The target, a NUDIX hydrolase from Actinomycetes: MMILIAGPYRSGTGDDPELMAANLARLEEAAWPIFQAGHVPMIGEWVALPVLRGAGPERADEIFYPTARRLLQHCDAVLRLPGESTGADQDVKIAQERGIPVYYDLAEIPA

The starting design, a 63-residue minibinder: KRMSDEDFDQFVKYVYIIRAYEVEKAANGGKHSPKFPYSEEEMKEIFKKFLELYKILMAEEDQ

Backbone model:
């Protein structure tokens, strides 16, 4: 399965680069267990951040939300990590509308 | 319209390579590391191909 890891990135950080980098690192901590279980991890920020470098930081909303939506069309599931995140809540909503599973713990993901 | 499975698989590989490159540069003072499997010029080409596939991804219709 391709599994999108959804969780906080910008939410609650005030756009502080160090806080956002810490959030990305937390998303990435889930990626290795997913790979070890025989799945393919995806994080929307892995795609959106390289694109944003050319567009400028003020255009973040134009890039993050549409990128995640298009990626989810190719994903088989979502893993929702804890924490307040408007973007992750939207990812879960899209997953539910598409009828793909949403997992809330790594232990729920089939091997 | 949707990307082919082959193009999407290649897109994902570029995503992983680009992330690994950024991590390695950050650990190397912001500069390309000679230990990285791709040269700086190869990374420029990989990023160009990533953007071409990203444009195709973003042009997909809602399903």
């Amino acid at each position: 399965m391709m599994i999108l890891i959804a969780g906080p990135y910008r939410s609650g950080t005030g756009d502080d680069p160090e806080l956002m980098a810490a959030n990305l690192a937390r998303l990435e901590e889930a990626a290795w267990p997913i790979f070890q279980a025989g799945h393919v991890p995806m994080i929307g920020e892995w795609v959106a951040l390289p694109v944003l470098r050319g567009a400028g930081p003020e255009r973040a909303d134009e890039i993050f939300y549409p990128t995640a939506r298009r990626l989810l069309q190719h994903c088989d599931a979502v893993l929702r990590l804890p924490g307040e995140s408007t973007g992750a809540d939207q990812d879960v909503k899209i997953a539910q509308e598409r009828g793909i599973p949403v997992y809330y713990d790594l232990a729920e993901i089939p091997a | 319209k949707r990307m082919s499975d082959e193009d999407f698989d290649q897109f994902v590989k570029y995503v992983y390579i680009i992330r690994a490159y950024e991590v390695e540069k950050a650990a190397n003072g912001g500069k390309h590391s000679p230990k990285f499997p791709y040269s700086e010029e190869e990374m420029k080409e990989i990023f160009k191909k990533f953007l071409e596939l990203y444009k195709i991804l973003m042009a997909e219709e809602d399903q």

The site was mostly helical, with a hydrophobic floor of target Met2, Met42, Trp46, Val47, Pro50, Val51 and Leu71. Target Glu28 and Arg53 offered charged partners, and target Arg69, Arg70, Gln73 and His74 formed a polar rim. The binder laid two helices across the floor and its C-terminal tail along the rim. All structures and binding effects here were computed, not measured.

Round 1 combined I18Y with E60R, and predicted affinity fell. Tyr18, in the binder's first helix, stayed against target Pro50 and added a hydrogen bond to target Arg53. In the tail, however, Arg60 lost Glu60's hydrogen bonds to target Arg70, Gln73 and His74. A positive charge probably suited this arginine-bearing rim poorly.

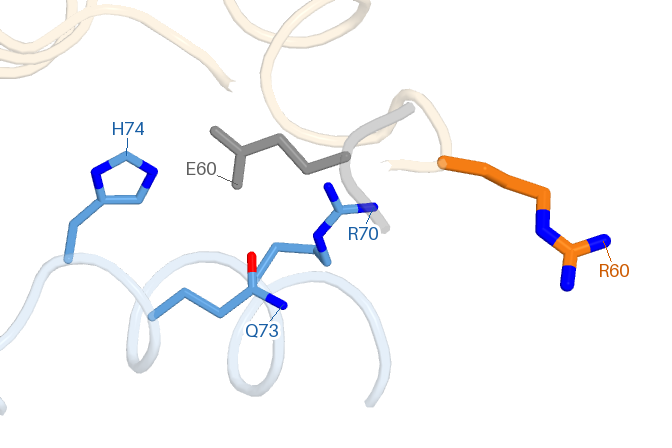
E60R near target Arg70, Gln73 and His74, with the old side chain gray, the new one orange and target residues blue. Only one of the repeated predictions is pictured each time, with dashes for its possible hydrogen bonds; the discussion ignores those that don't recur across predictions.

M3F with F8N left predicted affinity about level. The binder's first-helix Phe8 had nestled against target Met2, Leu71 and His74, whereas Asn8 only grazed the surface. Phe3, in the N-terminal loop, settled onto that histidine, so a gain may have offset a loss.

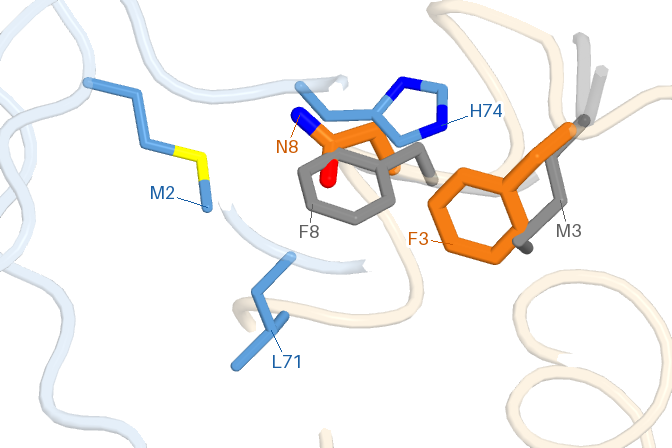
F8N and M3F beside target Met2, Leu71 and His74.

The pair V12W and E60Q underperformed in silico. Trp12 reached from the first helix to target Met42, Trp46, Val47 and Leu71 and hydrogen-bonded to the backbone of target Pro41. Gln60 kept its bonds to target Gln73 and His74, but its backbone bond to target Arg70 went, as did binder Asp62's salt bridge to that arginine. The tail's losses may have outweighed the extra packing.

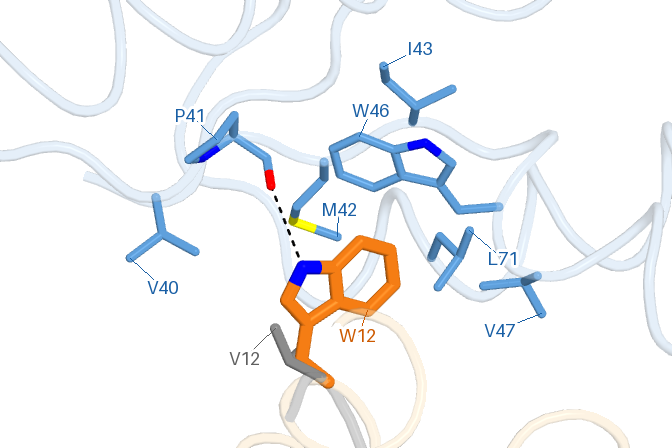
V12W among target Pro41, Met42, Trp46, Val47 and Leu71.

In round 4, F8Y and F11K were computed to be strongly unfavorable. No reliable binding mode emerged. Binder Phe11 had covered target Val47, and burying a lysine there would plausibly be costly, though the new hydroxyl at position 8 could have contributed.

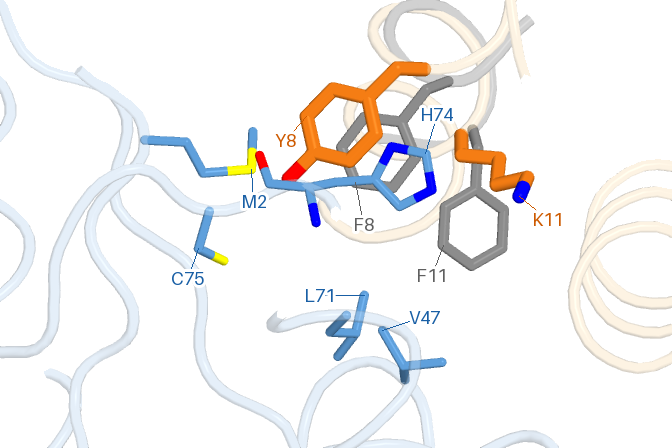
F8Y and F11K laid onto the earlier pose, near target Met2, Val47, Leu71 and His74.

With K1S and V12R, predicted affinity rose, and this variant became the current lead. Binder residue 1 made no lasting contact in either form. Arg12 kept valine's packing against target Met2 and Met42 and extended it to target Val40, presumably using its long aliphatic stem. That made V12R the likelier contributor, although the swaps were not separated.

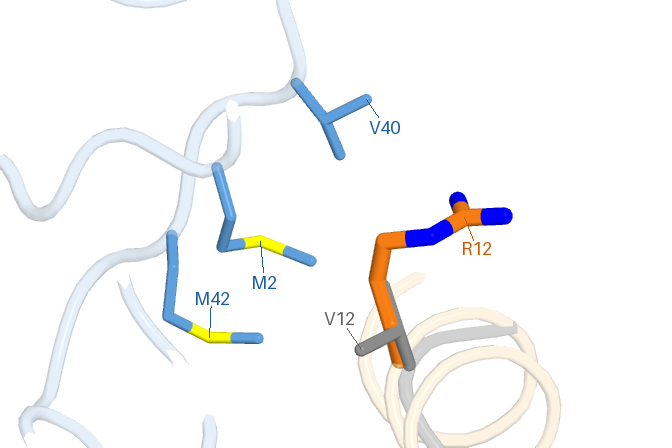
V12R against target Met2, Val40 and Met42.

M3I and K25I together made no appreciable difference in silico and were not kept. Binder Ile3 rested on target His74, which methionine had only brushed, but binder Arg2 lost a hydrogen bond to the backbone of target Gln73. Position 25 stayed out of the interface.

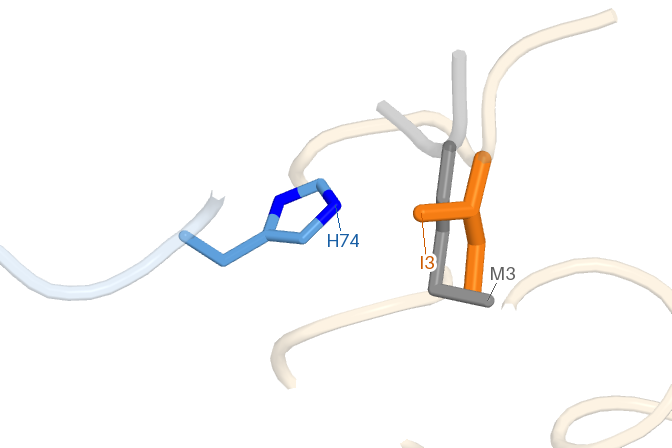
M3I next to target His74.

Round 7, R12N with D62A, was predicted to destabilize the complex. The shorter Asn12 held target Met42 but no longer reached target Met2 or Val40, while Ala62 gave up the tail's salt bridge to target Arg70. Either loss could have been responsible.

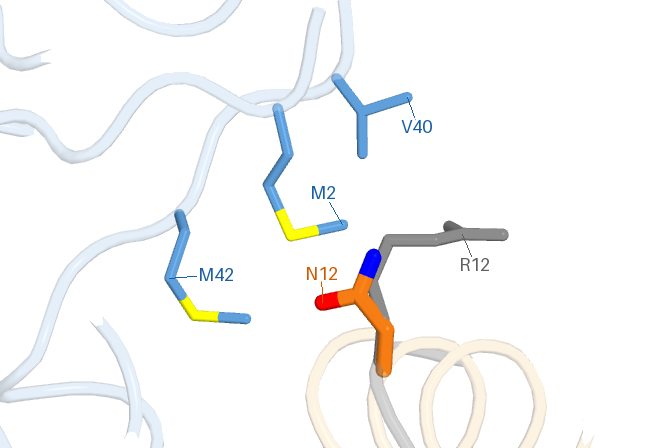
R12N with target Met2, Val40 and Met42.

R2L plus M3I outperformed the current lead in silico and was carried forward. Leu2 abandoned arginine's contacts with target Gln73 and His74, and Ile3 took up a place against the histidine. Since M3I had brought no gain alongside K25I, the benefit may have come from R2L or the combination; the contacts did not explain it.

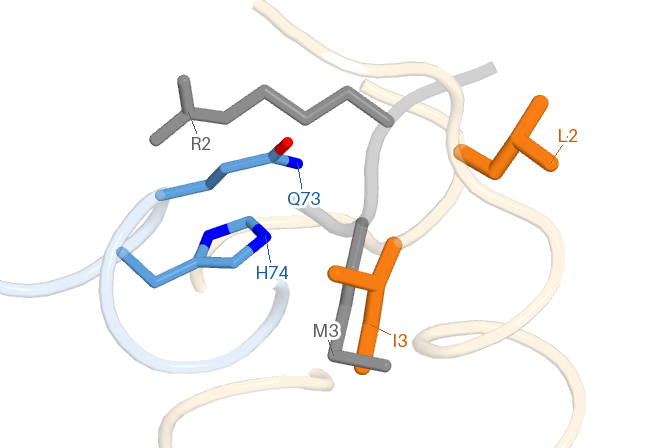
R2L and M3I near target Gln73 and His74.

After F8L and E60H, predicted affinity fell sharply. The smaller Leu8 kept target His74 but let go of target Met2 and Leu71. His60 did not reproduce glutamate's hydrogen bonds, and binder Glu61 and Asp62 lost their links to target Gln73 and Arg69, respectively. Both floor and rim seemed to suffer.

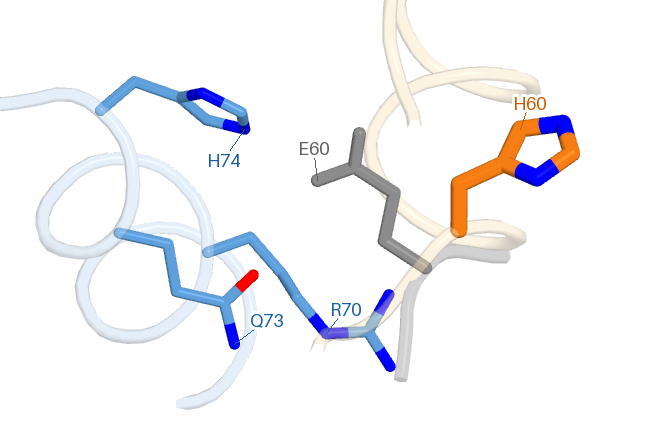
E60H beside target Arg70, Gln73 and His74.

Round 10 brought I18L and E60N, which were computed to be unfavorable. Leu18 slipped off target Pro50, suggesting that side-chain shape mattered there. Asn60, shorter than glutamate and uncharged, lost the bonds to target Gln73 and His74, and binder Asp62's salt bridges to target Arg69 and Arg70 disappeared too.

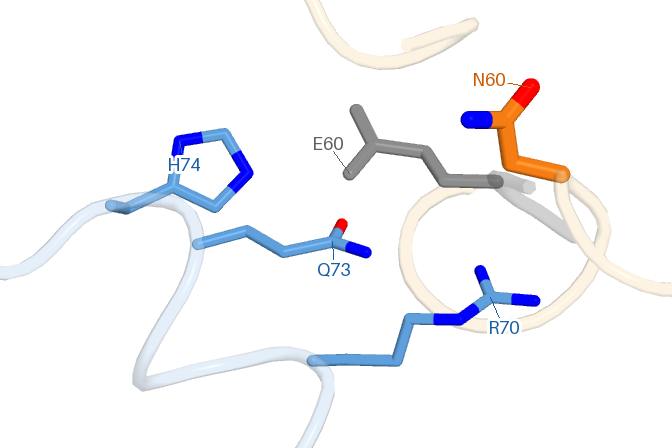
E60N with target Arg70, Gln73 and His74.

The alanine swaps E22A and Y54A were predicted to destabilize the complex severely, and the binder could not be placed with confidence. Its Glu22 had paired with target Arg53, while Tyr54, on the second helix, had covered target Val47 and Val51 and hydrogen-bonded to target Thr67. Alanine could do neither job, but the two costs could not be disentangled.

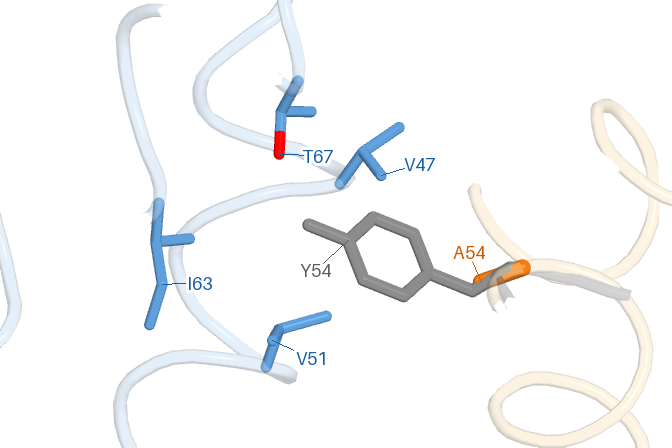
Y54A laid onto the earlier pose, with target Val47, Val51, Ile63 and Thr67.

V15E with Y16R underperformed badly in silico, with no trustworthy docked arrangement. Binder Val15 had sat against target Trp46 and Val47, and binder Tyr16 had contacted target Phe35 and Trp46 while bonding to the Pro41 backbone. Putting charges on this largely nonpolar patch probably carried a heavy desolvation cost.

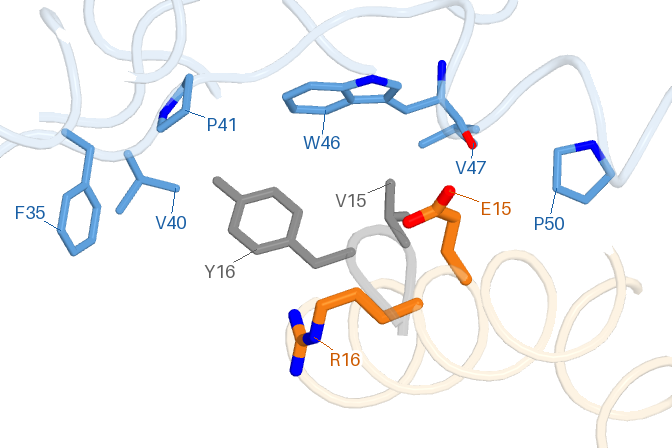
V15E and Y16R near target Phe35, Pro41, Trp46 and Val47.

In round 13, E22D and M58K lowered predicted affinity. Asp22 preserved the salt bridge to target Arg53. Lys58, on the second helix, lost methionine's packing against target Pro66 and Thr67 and lay against the like-charged target Arg70, while binder Glu60's bonds to target Arg70 and Gln73 broke. The lysine therefore looked the likelier cause.

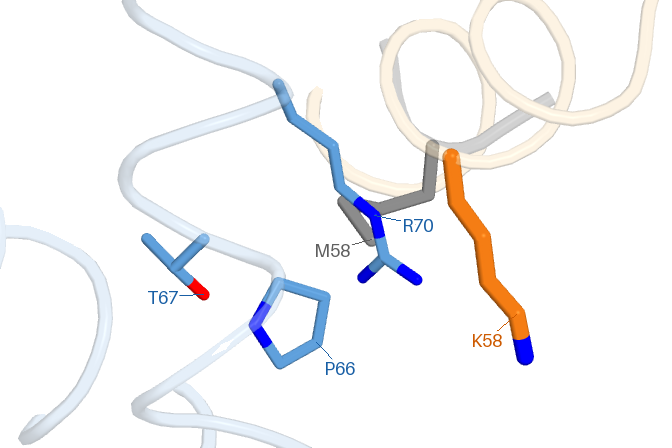
M58K beside target Pro66, Thr67 and Arg70.

F11Y and Q63N were computed to be highly unfavorable. Tyr11 still touched target Val47 and Asn63 still held target Gln73, though binder Met58 lost target Thr67 and binder Glu60 lost its bond to Gln73. These small shifts hardly explained so large a drop; a hydroxyl forced into nonpolar surroundings was one possibility.

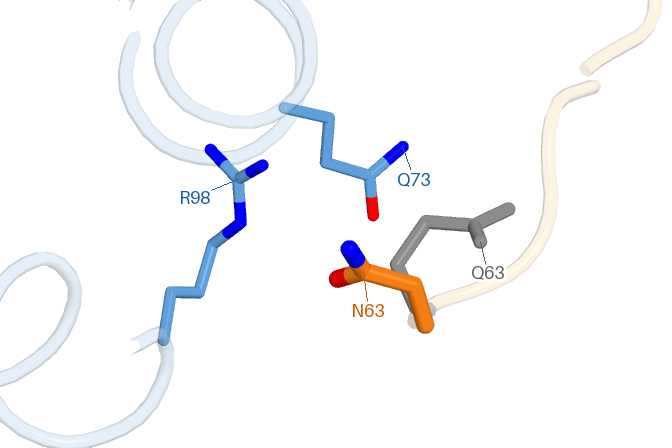
Q63N with target Gln73 and Arg98.

Round 15 paired V15T with Y54F, and predicted affinity fell steeply. Thr15 kept target Trp46 but lost target Val47. Phe54 still covered target Val47 and Val51 but, lacking the hydroxyl, no longer engaged target Thr67. Adding polarity on the floor, removing a well-placed hydrogen bond, or both may have done the damage.

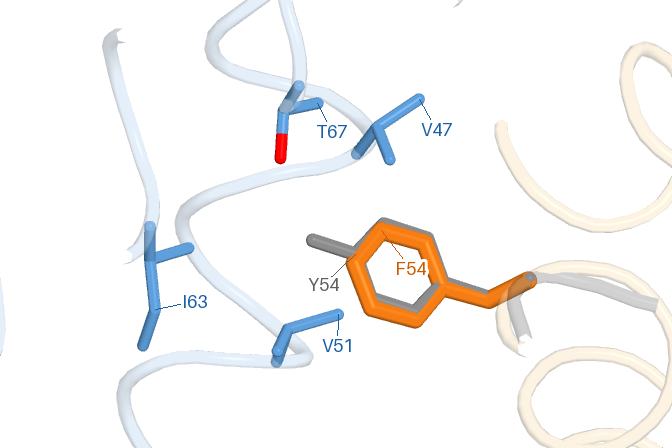
Y54F among target Val47, Val51, Ile63 and Thr67.

F50D and E60F were predicted to destabilize the complex greatly. The second helix's Phe50 had spanned target Val47, Pro50 and Val51; Asp50 held none of them, and binder Ile18 and Phe47 also came off the proline. Phe60, meanwhile, had no side-chain hydrogen bonds to offer the rim.

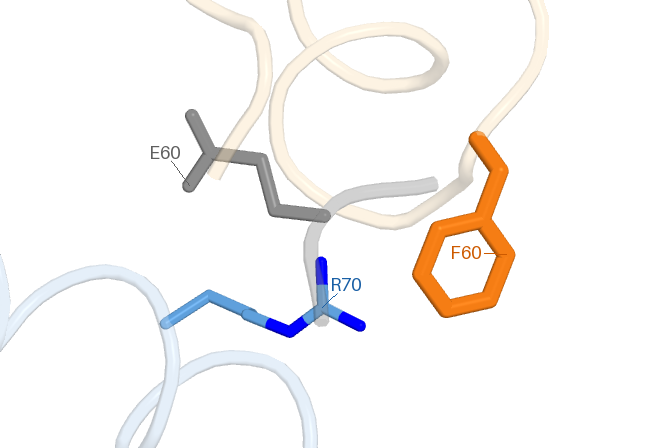
E60F near target Arg70, with the old binder laid onto the new pose.

F8W with F11W underperformed by a wide margin in silico. Both tryptophans kept the phenylalanines' partners, and Trp11 even added target Leu71. Yet binder Ile3 left target His74, and binder Glu60 lost its bond to target Gln73. The larger rings may have crowded the interface, though the contacts gave only a partial explanation.

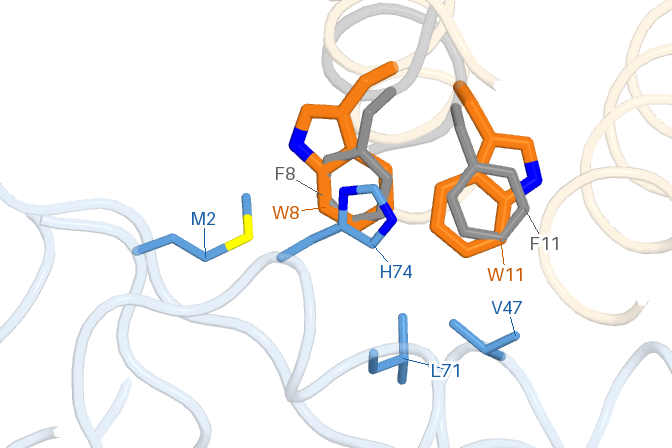
F8W and F11W against target Met2, Val47, Leu71 and His74.

In round 18, I18S and F50L were computed to be unfavorable. Ser18 only skimmed target Pro50, and Leu50 made no sustained contact with the target. Together with the Asp50 variant, this suggested that position 50 needed reach as well as hydrophobicity.

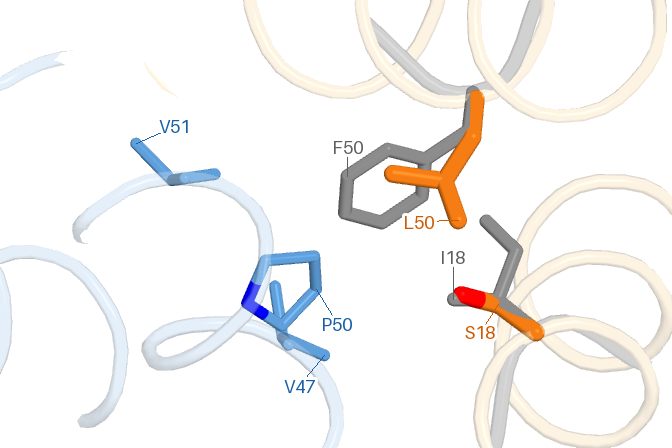
F50L and I18S beside target Val47, Pro50 and Val51.

The best design came from round 8, carried K1S, R2L, M3I and V12R, and far outperformed the start in silico: SLISDEDFDQFRKYVYIIRAYEVEKAANGGKHSPKFPYSEEEMKEIFKKFLELYKILMAEEDQ

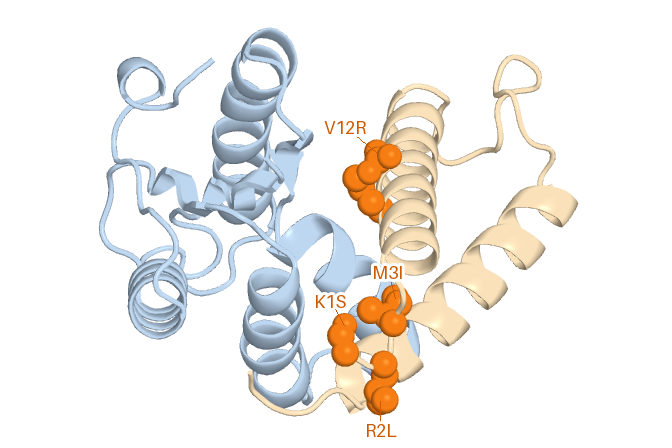
The final complex, with the target pale blue, the binder pale orange and side chains that differ from the start as orange spheres.

Because swaps came in pairs, the preferences of single positions remained inferences. On the floor, the predictions favored closely fitted nonpolar binder side chains: Phe11 and Val15 at target Val47, and Ile18 and Phe50 at target Pro50. Binder Phe8 and Ile3 covered target His74, although Asn8 was tolerated alongside Phe3. The predictions also favored a long Arg12 across the target's strands, Met58 against target Pro66 and Thr67, and tyrosines at 16 and 54 that both packed and hydrogen-bonded.

Around that core, the preferred design matched charges, with binder Arg19 facing target Glu28, binder Glu22 facing target Arg53, and the acidic Glu60 and Asp62 of the tail lying along the rim. Every variant that replaced Glu60 underperformed in silico. The predictions likewise argued against charges or added hydroxyls at binder positions 11 and 15, smaller side chains at 50 and 54, lysine at 58, and paired tryptophans at 8 and 11.